# Designing a minibinder against ribose 5-phosphate isomerase B

The target is ribose 5-phosphate isomerase B from the DPANN group.

Target sequence: MNKKIFIASDHAGFLAKQDIKEILLELGYEFEDLGPFNEDSVDFPIYAKKVAQKVQDNFNLSFGILICGSGNGMAIAANKFRGIRANLGYDEYSAKFSRLDNDANILTLRAREFDHSNYRKIIETFLTTEFSGLARHQRRIEQVTQMMEEN

Starting binder sequence: SEEEQDRAMINALYLIAFKYFRRARETGDKKLKKELRKEYNKVYKRASAMQEEKGKKKARKMRKEEMAKGQ

Structure prediction before any mutation:
């Protein structure tokens, strides 16, 4: 059974988000678009929060996808939320290892100065790659989680 | 089945919406672009509302079945 996808962007990612939703439909994933719904300027942390909280409420049953100009701001903001592991998927390799090694639960994507034809491979790889389950990977994830709880 | 027909209808509406969006992106005519965006929003909202209602019906059915089992 496919995990549900929560998706949002800022204004720079709005057009890309529409193409990405079409990709998700073609891949057979249920999705929920948390906004925005036009290209008017918005602040990306608002939308990072919306997706991060949905993933928290649906932990291990969902993924998030966040799009902004570079994808960096979305990753920075989403990673402020407990239990969220957001990684920038700038290519298939980065998407694969965000899942395999780091059990990422939110994919961030670059919209500007980026070939949008690459989205399908990045997204499909992220969604279909399972976490390795290796003890060293789990231990390191626990160490990262402890950093958040201690600081 | 009715569930398969509902899923097919929802998917068809999403595909229609995405076609409107692509046409809006491709045209240089501002008036046509605005009209195509309006059609996109209308059909997309219908598809998403139907999908949400389907999910609510499924959740209610599952809860009733759990109660009938004497949980």
């Amino acid at each position: 059974m496919n995990k549900k996808i929560f998706i949002a962007s800022d204004h720079a990612g709005f057009l890309a988000k529409q193409d990405i939703k079409e990709i998700l439909l073609e891949l057979g994933y249920e999705f929920e678009d948390l906004g925005p719904f036009n290209e008017d300027s918005v602040d990306f942390p608002i939308y990072a929060k919306k997706v991060a909280q949905k993933v928290q409420d649906n932990f291990n049953l969902s993924f998030g996808i966040l799009i902004c100009g570079s994808g960096n701001g979305m990753a920075i903001a989403a990673n402020k939320f407990r239990g969220i592991r957001a990684n920038l998927g700038y290519d298939e390799y980065s998407a694969k290892f965000s899942r395999l090694d780091n059990d990422a639960n939110i994919l961030t994507l670059r919209a500007r100065e980026f070939d949008h034809s690459n989205y399908r491979k990045i997204i499909e790889t992220f969604l279909t790659t399972e976490f390795s389950g290796l003890a060293r990977h789990q231990r390191r994830i626990e160490q990262v989680t402890q950093m958040m709880e201690e600081n | 089945s009715e569930e398969e027909q509902d899923r097919a209808m929802i998917n068809a509406l999403y595909l229609i919406a995405f076609k409107y969006f692509r046409r809006a992106r491709e045209t240089g005519d501002k008036k046509l672009k605005k009209e195509l965006r309006k059609e996109y929003n209308k059909v997309y909202k219908r598809a998403s509302a139907m999908q949400e209602e389907k999910g609510k019906k499924k959740a209610r059915k599952m809860r009733k079945e759990e109660m009938a089992k004497g949980q």

Every structure and binding outcome here is computed; none has been measured.

## The two binder helices

Trial 1 gives the binder leucine in place of Phe18, aspartate in place of Tyr44 and threonine in place of Gln51, and the result is expected to be a weaker binder. In the starting design, the first template, Phe18 on helix 1 rests against target Lys21, Glu22 and Leu25. On helix 2, Tyr44 meets target Lys21 and Phe31, and Gln51 meets target Glu30. The variant cannot be placed reliably, perhaps because two rings disappear together.

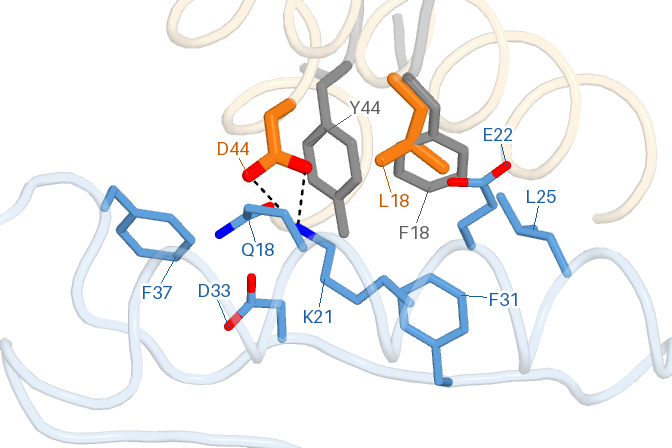
Leucine replaces Phe18 and aspartate Tyr44 near target Lys21, Leu25 and Phe31, with old side chains gray, new ones orange and target residues blue. Only one of the repeated predictions is pictured each time, with dashes for its possible hydrogen bonds; the description keeps to bonds found in a majority of the models.

Trial 2 puts leucine in place of Phe21, valine in place of Arg22 and Gln51, and aspartate in place of Tyr44, for a large predicted loss. In the template, Phe21 lies against target Phe14, Leu15 and Gln18, while Arg22 forms a salt bridge with target Glu22 that valine cannot make. No dependable pose emerges, and no single swap can be blamed.

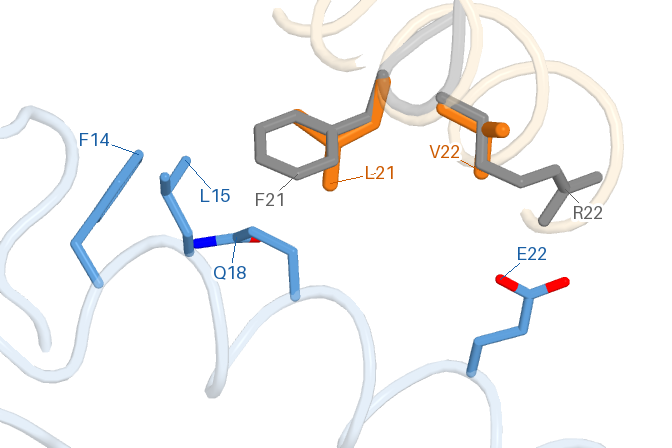
Leucine for Phe21 and valine for Arg22, overlaid on the earlier pose near target Phe14, Leu15, Gln18 and Glu22.

Trial 3 has glutamate in place of Leu15, arginine in place of Asn41, aspartate in place of Tyr44 and threonine in place of Gln51. The modelled interface improves. Asp44 trades the ring's packing for a salt bridge with target Lys21, despite the like charge of target Asp33 nearby. Thr51 settles against target Glu32, Arg41 grazes target Phe37 and Asn38, and Glu15 keeps little of leucine's contact with target Leu25. The salt bridge is a plausible contributor, though not isolated here. All four swaps enter the template.

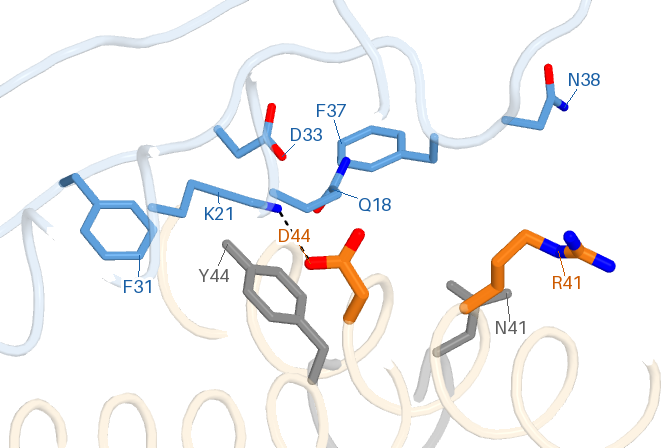
Aspartate for Tyr44 and arginine for Asn41, with target Lys21, Asp33, Phe37 and Asn38.

## Side chains around target Gln18

In trial 4, leucine in place of both Phe21 and Ser48 brings a large predicted loss. Phe21 covers target Leu15 and Gln18; Ser48 touches target Phe37 and hydrogen-bonds to the backbone of target Asp33. Leucine offers neither a flat ring nor a hydroxyl, so either swap could explain why the pose becomes uncertain.

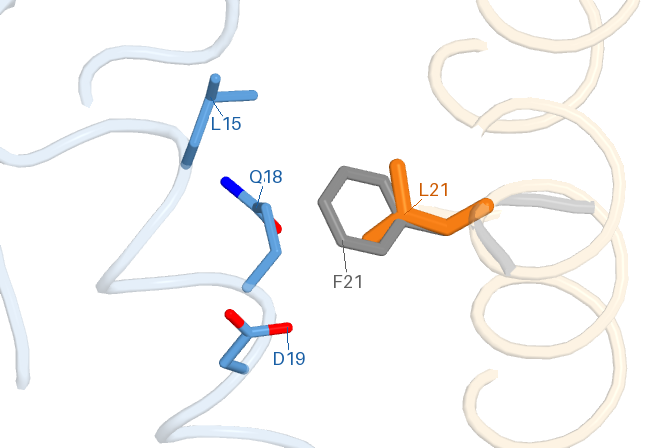
Leucine for Phe21, overlaid on the earlier pose beside target Leu15, Gln18 and Asp19.

Trial 5, with alanine in place of Phe21 and histidine in place of Arg22, is far inferior by the score and yields no trustworthy complex. Alanine is probably too small to cover target Leu15 and Gln18. Histidine, short and mostly neutral, is a poor substitute in a salt bridge with target Glu22.

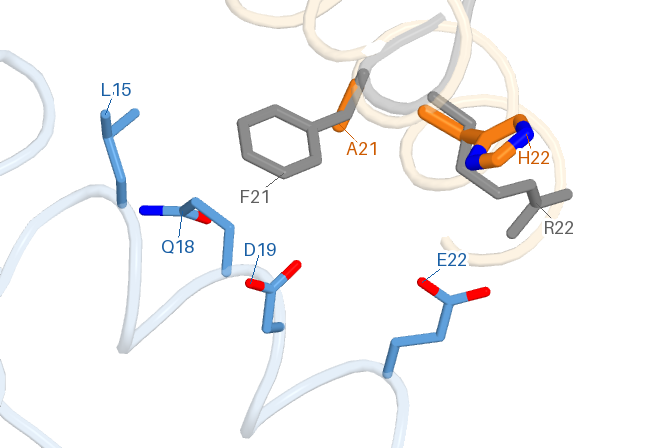
Alanine for Phe21 and histidine for Arg22, overlaid on the earlier pose near target Leu15, Gln18 and Glu22.

With arginine in place of Phe18 and tyrosine in place of Arg22, trial 6 is expected to be a much weaker binder. Its placement is unresolved, but the chemistry suggests two costs: a charge arrives beside target Lys21 and the nonpolar Leu25, and the charge that paired with target Glu22 is gone.

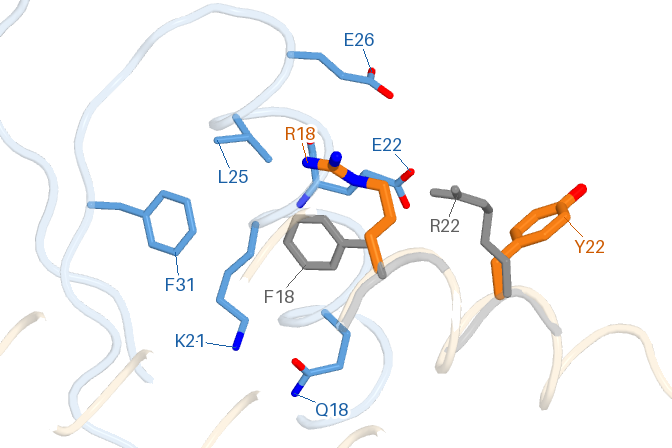
Arginine for Phe18 and tyrosine for Arg22, overlaid on the earlier pose near target Lys21, Glu22 and Leu25.

Trial 7 sets valine in place of Tyr14 and alanine in place of Tyr40, and the modelled interface deteriorates sharply. Tyr14 on helix 1 contacts target Phe31, while Tyr40 on helix 2 both leans on target Gln18 and hydrogen-bonds to it. The shorter replacements probably cannot reach these partners, and no clear binding mode remains.

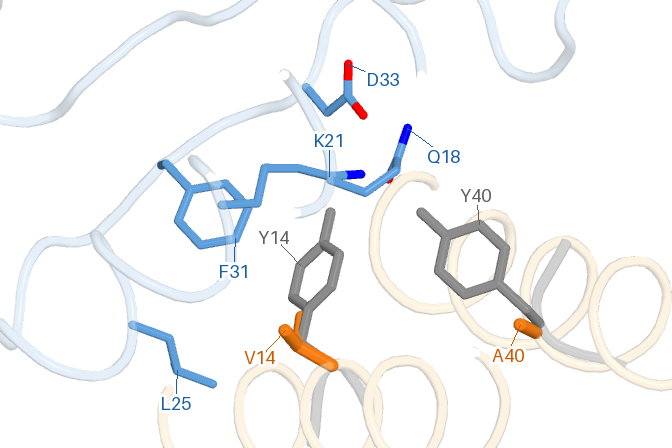
Valine for Tyr14 and alanine for Tyr40, overlaid on the earlier pose near target Gln18 and Phe31.

## The surface near target Lys21 and Leu25

Trial 8 makes one swap, asparagine in place of Asp44, and the predicted loss is large. The amide has nearly the same shape but no charge, and the model no longer finds a convincing pose. This suggests that attraction to target Lys21 outweighs any repulsion from target Asp33.

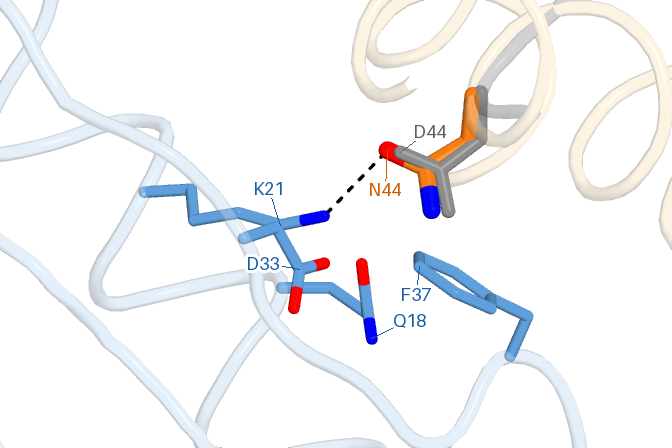
Asparagine for Asp44, with target Gln18, Lys21, Asp33 and Phe37.

Leucine in place of Phe18, alone in trial 9, is far inferior by the score. The ring spans target Lys21, Glu22 and Leu25, and without it the pose is doubtful. In this template, leucine may leave too much of that surface uncovered.

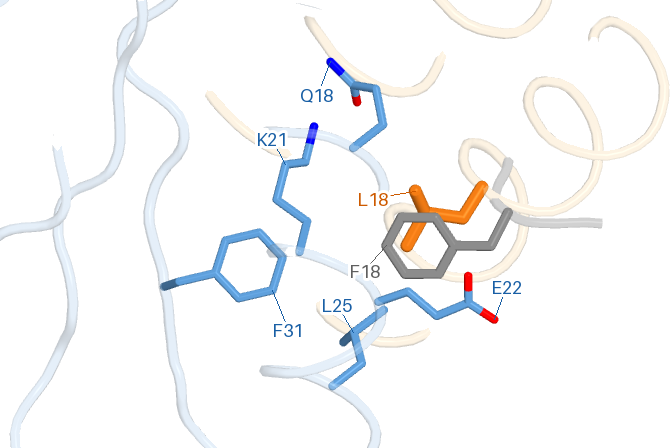
Leucine for Phe18, with target Gln18, Lys21, Glu22, Leu25 and Phe31.

Trial 10 places methionine in place of Asn11 on helix 1, giving a predicted loss. Both side chains contact target Leu25, so the greasier one finds no new partner. Meanwhile binder Arg7 loses its hydrogen bond to the backbone of target Gly28, and binder Lys45 leaves target Phe37, possibly through a small shift in seating.

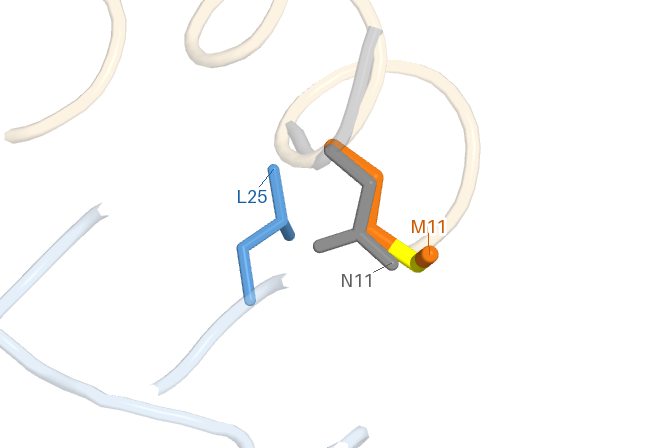
Methionine for Asn11, beside target Leu25.

For trial 11, isoleucine in place of Asp44, the modelled interface deteriorates greatly. The salt bridge with target Lys21 disappears and the binder adopts a different pose, in which Ile44 only brushes target Gln146 and Glu149. As with asparagine, the missing charge seems to unsettle the arrangement.

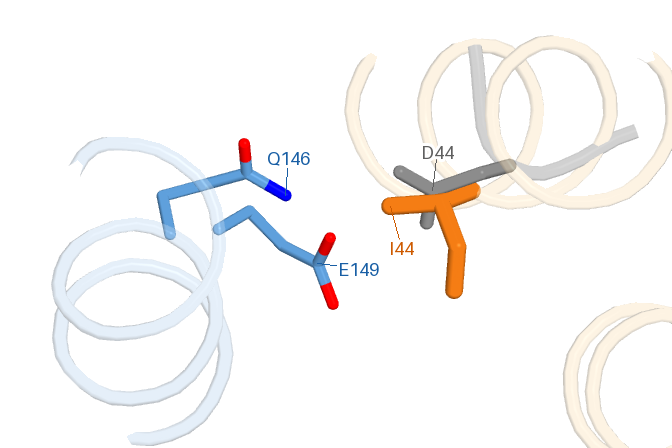
Isoleucine for Asp44 near target Gln146 and Glu149, with the old binder overlaid on the new pose.

## The target's strands and helical face

Trial 12 introduces serine in place of both Ala24 and Gly55 and is expected to be a stronger binder. Position 24 has no lasting target contact before or after. On helix 2, however, Ser55 hydrogen-bonds to target Lys4 and Glu32, where glycine made no steady contact, and binder Arg41 now rests on target Asn38. Ser55 is the likelier contributor, since a small hydroxyl suits these charged strand residues. Both serines join the template.

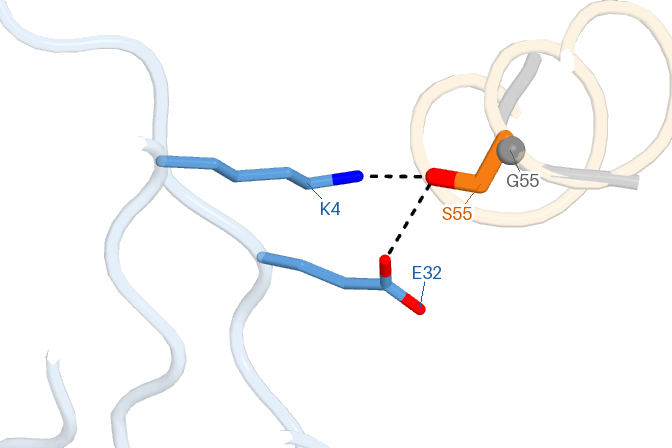
Serine for Gly55, with target Lys4 and Glu32.

In trial 13, methionine in place of Phe21 produces a large predicted loss. Methionine retains the ring's contacts with target Leu15 and Gln18, and binder Arg25 even gains a hydrogen bond to the backbone of target Leu15. The contacts do not explain this result.

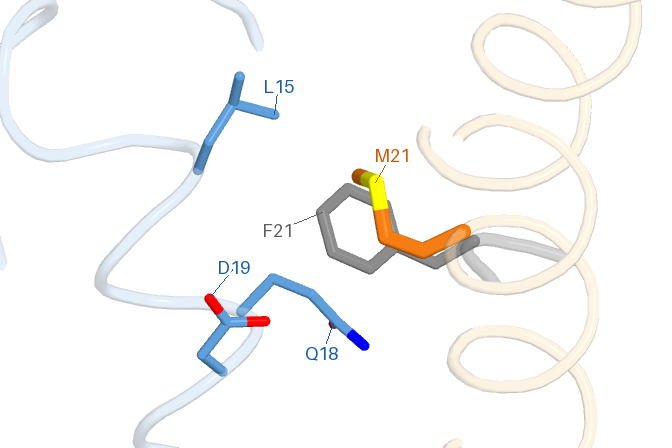
Methionine for Phe21, with target Leu15, Gln18 and Asp19.

Trial 14 combines tyrosine in place of Arg37 with arginine in place of Thr51 and is expected to be a far weaker binder. In the template, Arg37 lightly touches target Leu15 and Glu39, and Thr51 sits against target Glu32. Arginine beside a glutamate looks attractive, but no reliable pose results. Crowding at position 51 and lost charge at position 37 are both possible causes.

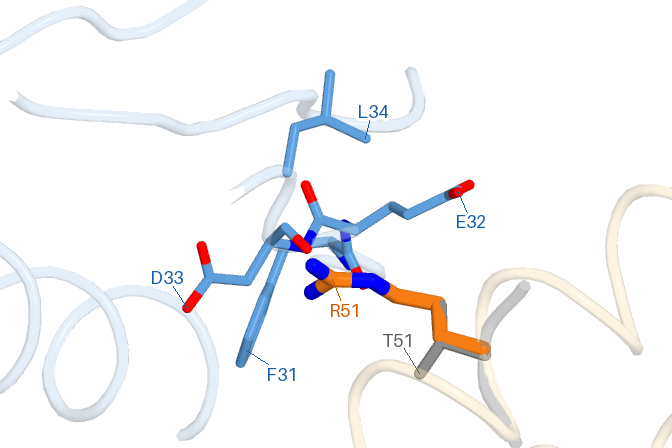
Arginine for Thr51, overlaid on the earlier pose near target Phe31, Glu32, Asp33 and Leu34.

## Helix 1 against the target helix

Trial 15 returns to leucine in place of Phe18, now in the template with the added serines, and the modelled interface deteriorates markedly. Leu18 keeps target Lys21 and Glu22 but exchanges Leu25 for Gln18. Binder Tyr14 picks up target Leu25, binder Arg41 moves from target Asn38 to Phe37, and binder Ser55 loses its bond to target Glu32. The smaller side chain seems to alter how both helices sit.

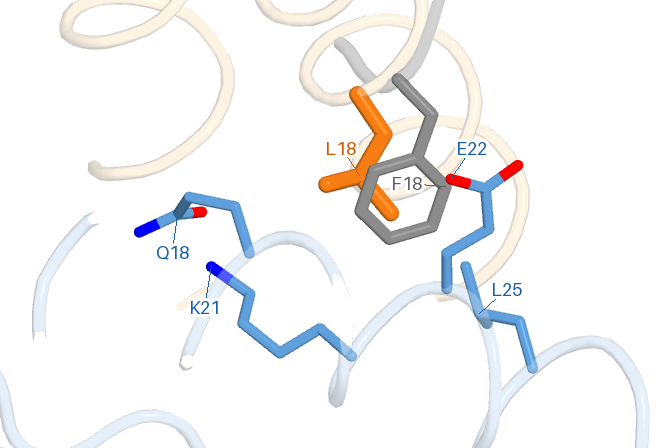
Leucine for Phe18, with target Gln18, Lys21, Glu22 and Leu25.

Trial 16 uses leucine in place of both Tyr14 and Phe18, plus glutamate in place of Leu32, for a predicted gain. Leu18 has the same partners as in trial 15, while Leu14 contacts target Leu25 as well as Phe31. Binder Phe21 regains target Phe14, although binder Ser48 loses its contacts and Arg41 leaves target Asn38. Binder position 32 has no steady target partner either way.

Since Leu18 alone is unfavorable, its companions must make the difference. The two leucines may fit this nonpolar patch better together, but an indirect effect of binder Glu32 cannot be excluded. All three swaps are carried into the template.

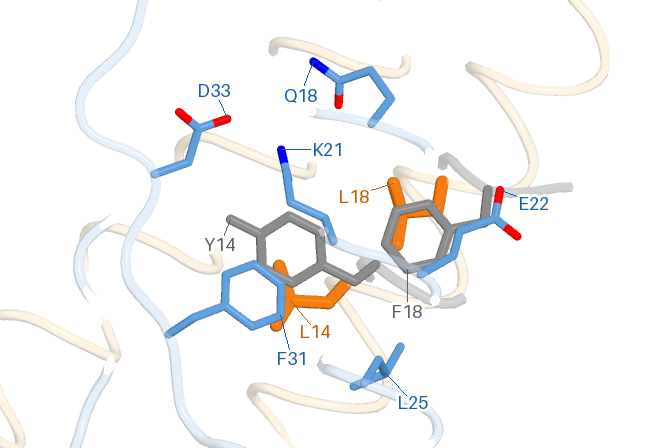
Leucine for both Phe18 and Tyr14, with target Gln18, Lys21, Leu25 and Phe31.

Trial 17 has phenylalanine in place of Leu18, glutamate in place of Arg25 and Tyr40, and asparagine in place of Arg41. It is far inferior by the score, with no credible pose. Arg25 had paired with target Asp19, which glutamate would repel. Tyr40 had held target Gln18, and Arg41 had rested on target Phe37. With so much altered, the restored ring cannot be judged separately.

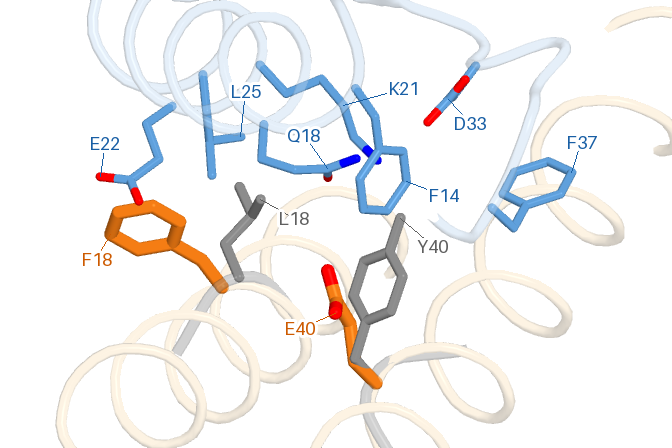
Phenylalanine for Leu18 and glutamate for Tyr40, overlaid on the earlier pose near target Gln18, Lys21 and Leu25.

Trial 18 revisits methionine in place of Phe21, and the modelled interface improves. Met21 keeps target Phe14 and Gln18 while giving up Leu15. The same swap was unfavorable in trial 13, so the flexible side chain may suit the seating that comes with binder Leu14 and Leu18, though the contacts alone do not show why. Met21 stays in the template.

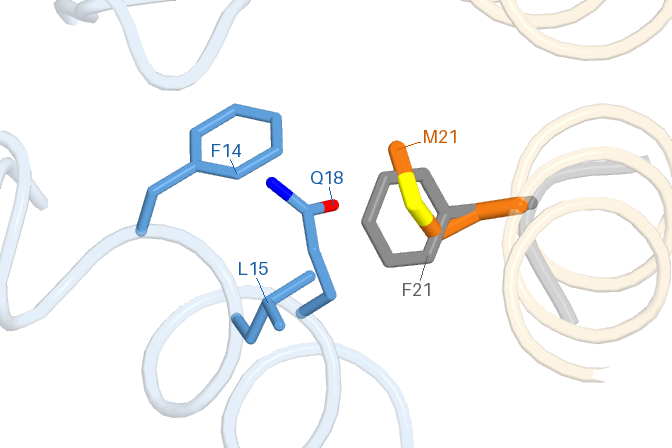
Methionine for Phe21, with target Phe14, Leu15 and Gln18.

Trial 19, lysine in place of Leu18, ends in a large predicted loss. Lysine still touches target Glu22 and forms a salt bridge with target Glu26, but abandons target Gln18 and Lys21. Binder Arg22 also loses its bridge to target Glu22, and binder Met21 slips from target Phe14 to Leu15. The new ion pair apparently cannot repay the disrupted packing.

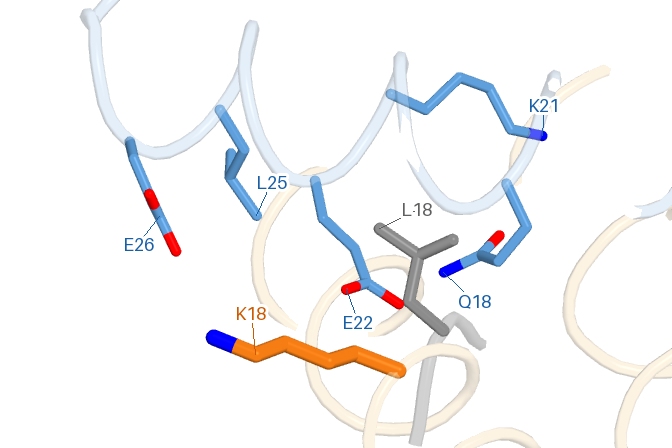
Lysine for Leu18, with target Gln18, Lys21, Glu22, Leu25 and Glu26.

## What the target asks of a binder

The best design comes from trial 18. It has a confidently modelled interface and is expected to be a far stronger binder than the start.

Final binder sequence: SEEEQDRAMINALLEIALKYMRRSRETGDKKEKKELRKEYRKVDKRASAMTEEKSKKKARKMRKEEMAKGQ

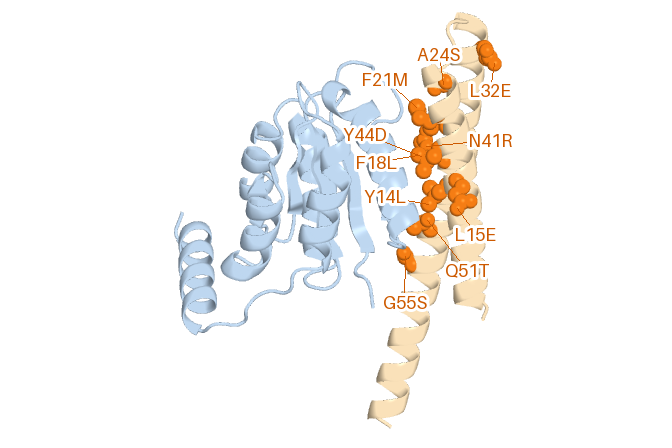
The final complex, with the target pale blue, the binder pale orange and side chains that differ from the start as orange spheres.

The predictions favor a nonpolar strip on helix 1: binder Leu14 against target Leu25 and Phe31, Leu18 against target Gln18, Lys21 and Glu22, and Met21 against target Phe14 and Gln18. These positions are best chosen together, since Leu18 and Met21 are each unfavorable in templates that still have Tyr14.

Around that strip, the predictions favor complementary charges. The best-supported is binder Asp44 opposite target Lys21. In the final model, binder Arg22 and Arg25 also pair with the acidic patch of target Asp19 and Glu22, binder Arg37 with target Glu39, and binder Arg7 and Lys54 with target Glu30. Binder Tyr40 supplies a ring and a hydrogen bond for target Gln18, while the small, polar Thr51 and Ser55 meet the target's strands.

The models argue against asparagine or isoleucine at binder position 44, a positive charge at 18 and methionine at 11. Removing Arg22, Arg25 or Tyr40 also looks risky, although those residues are only ever changed alongside others.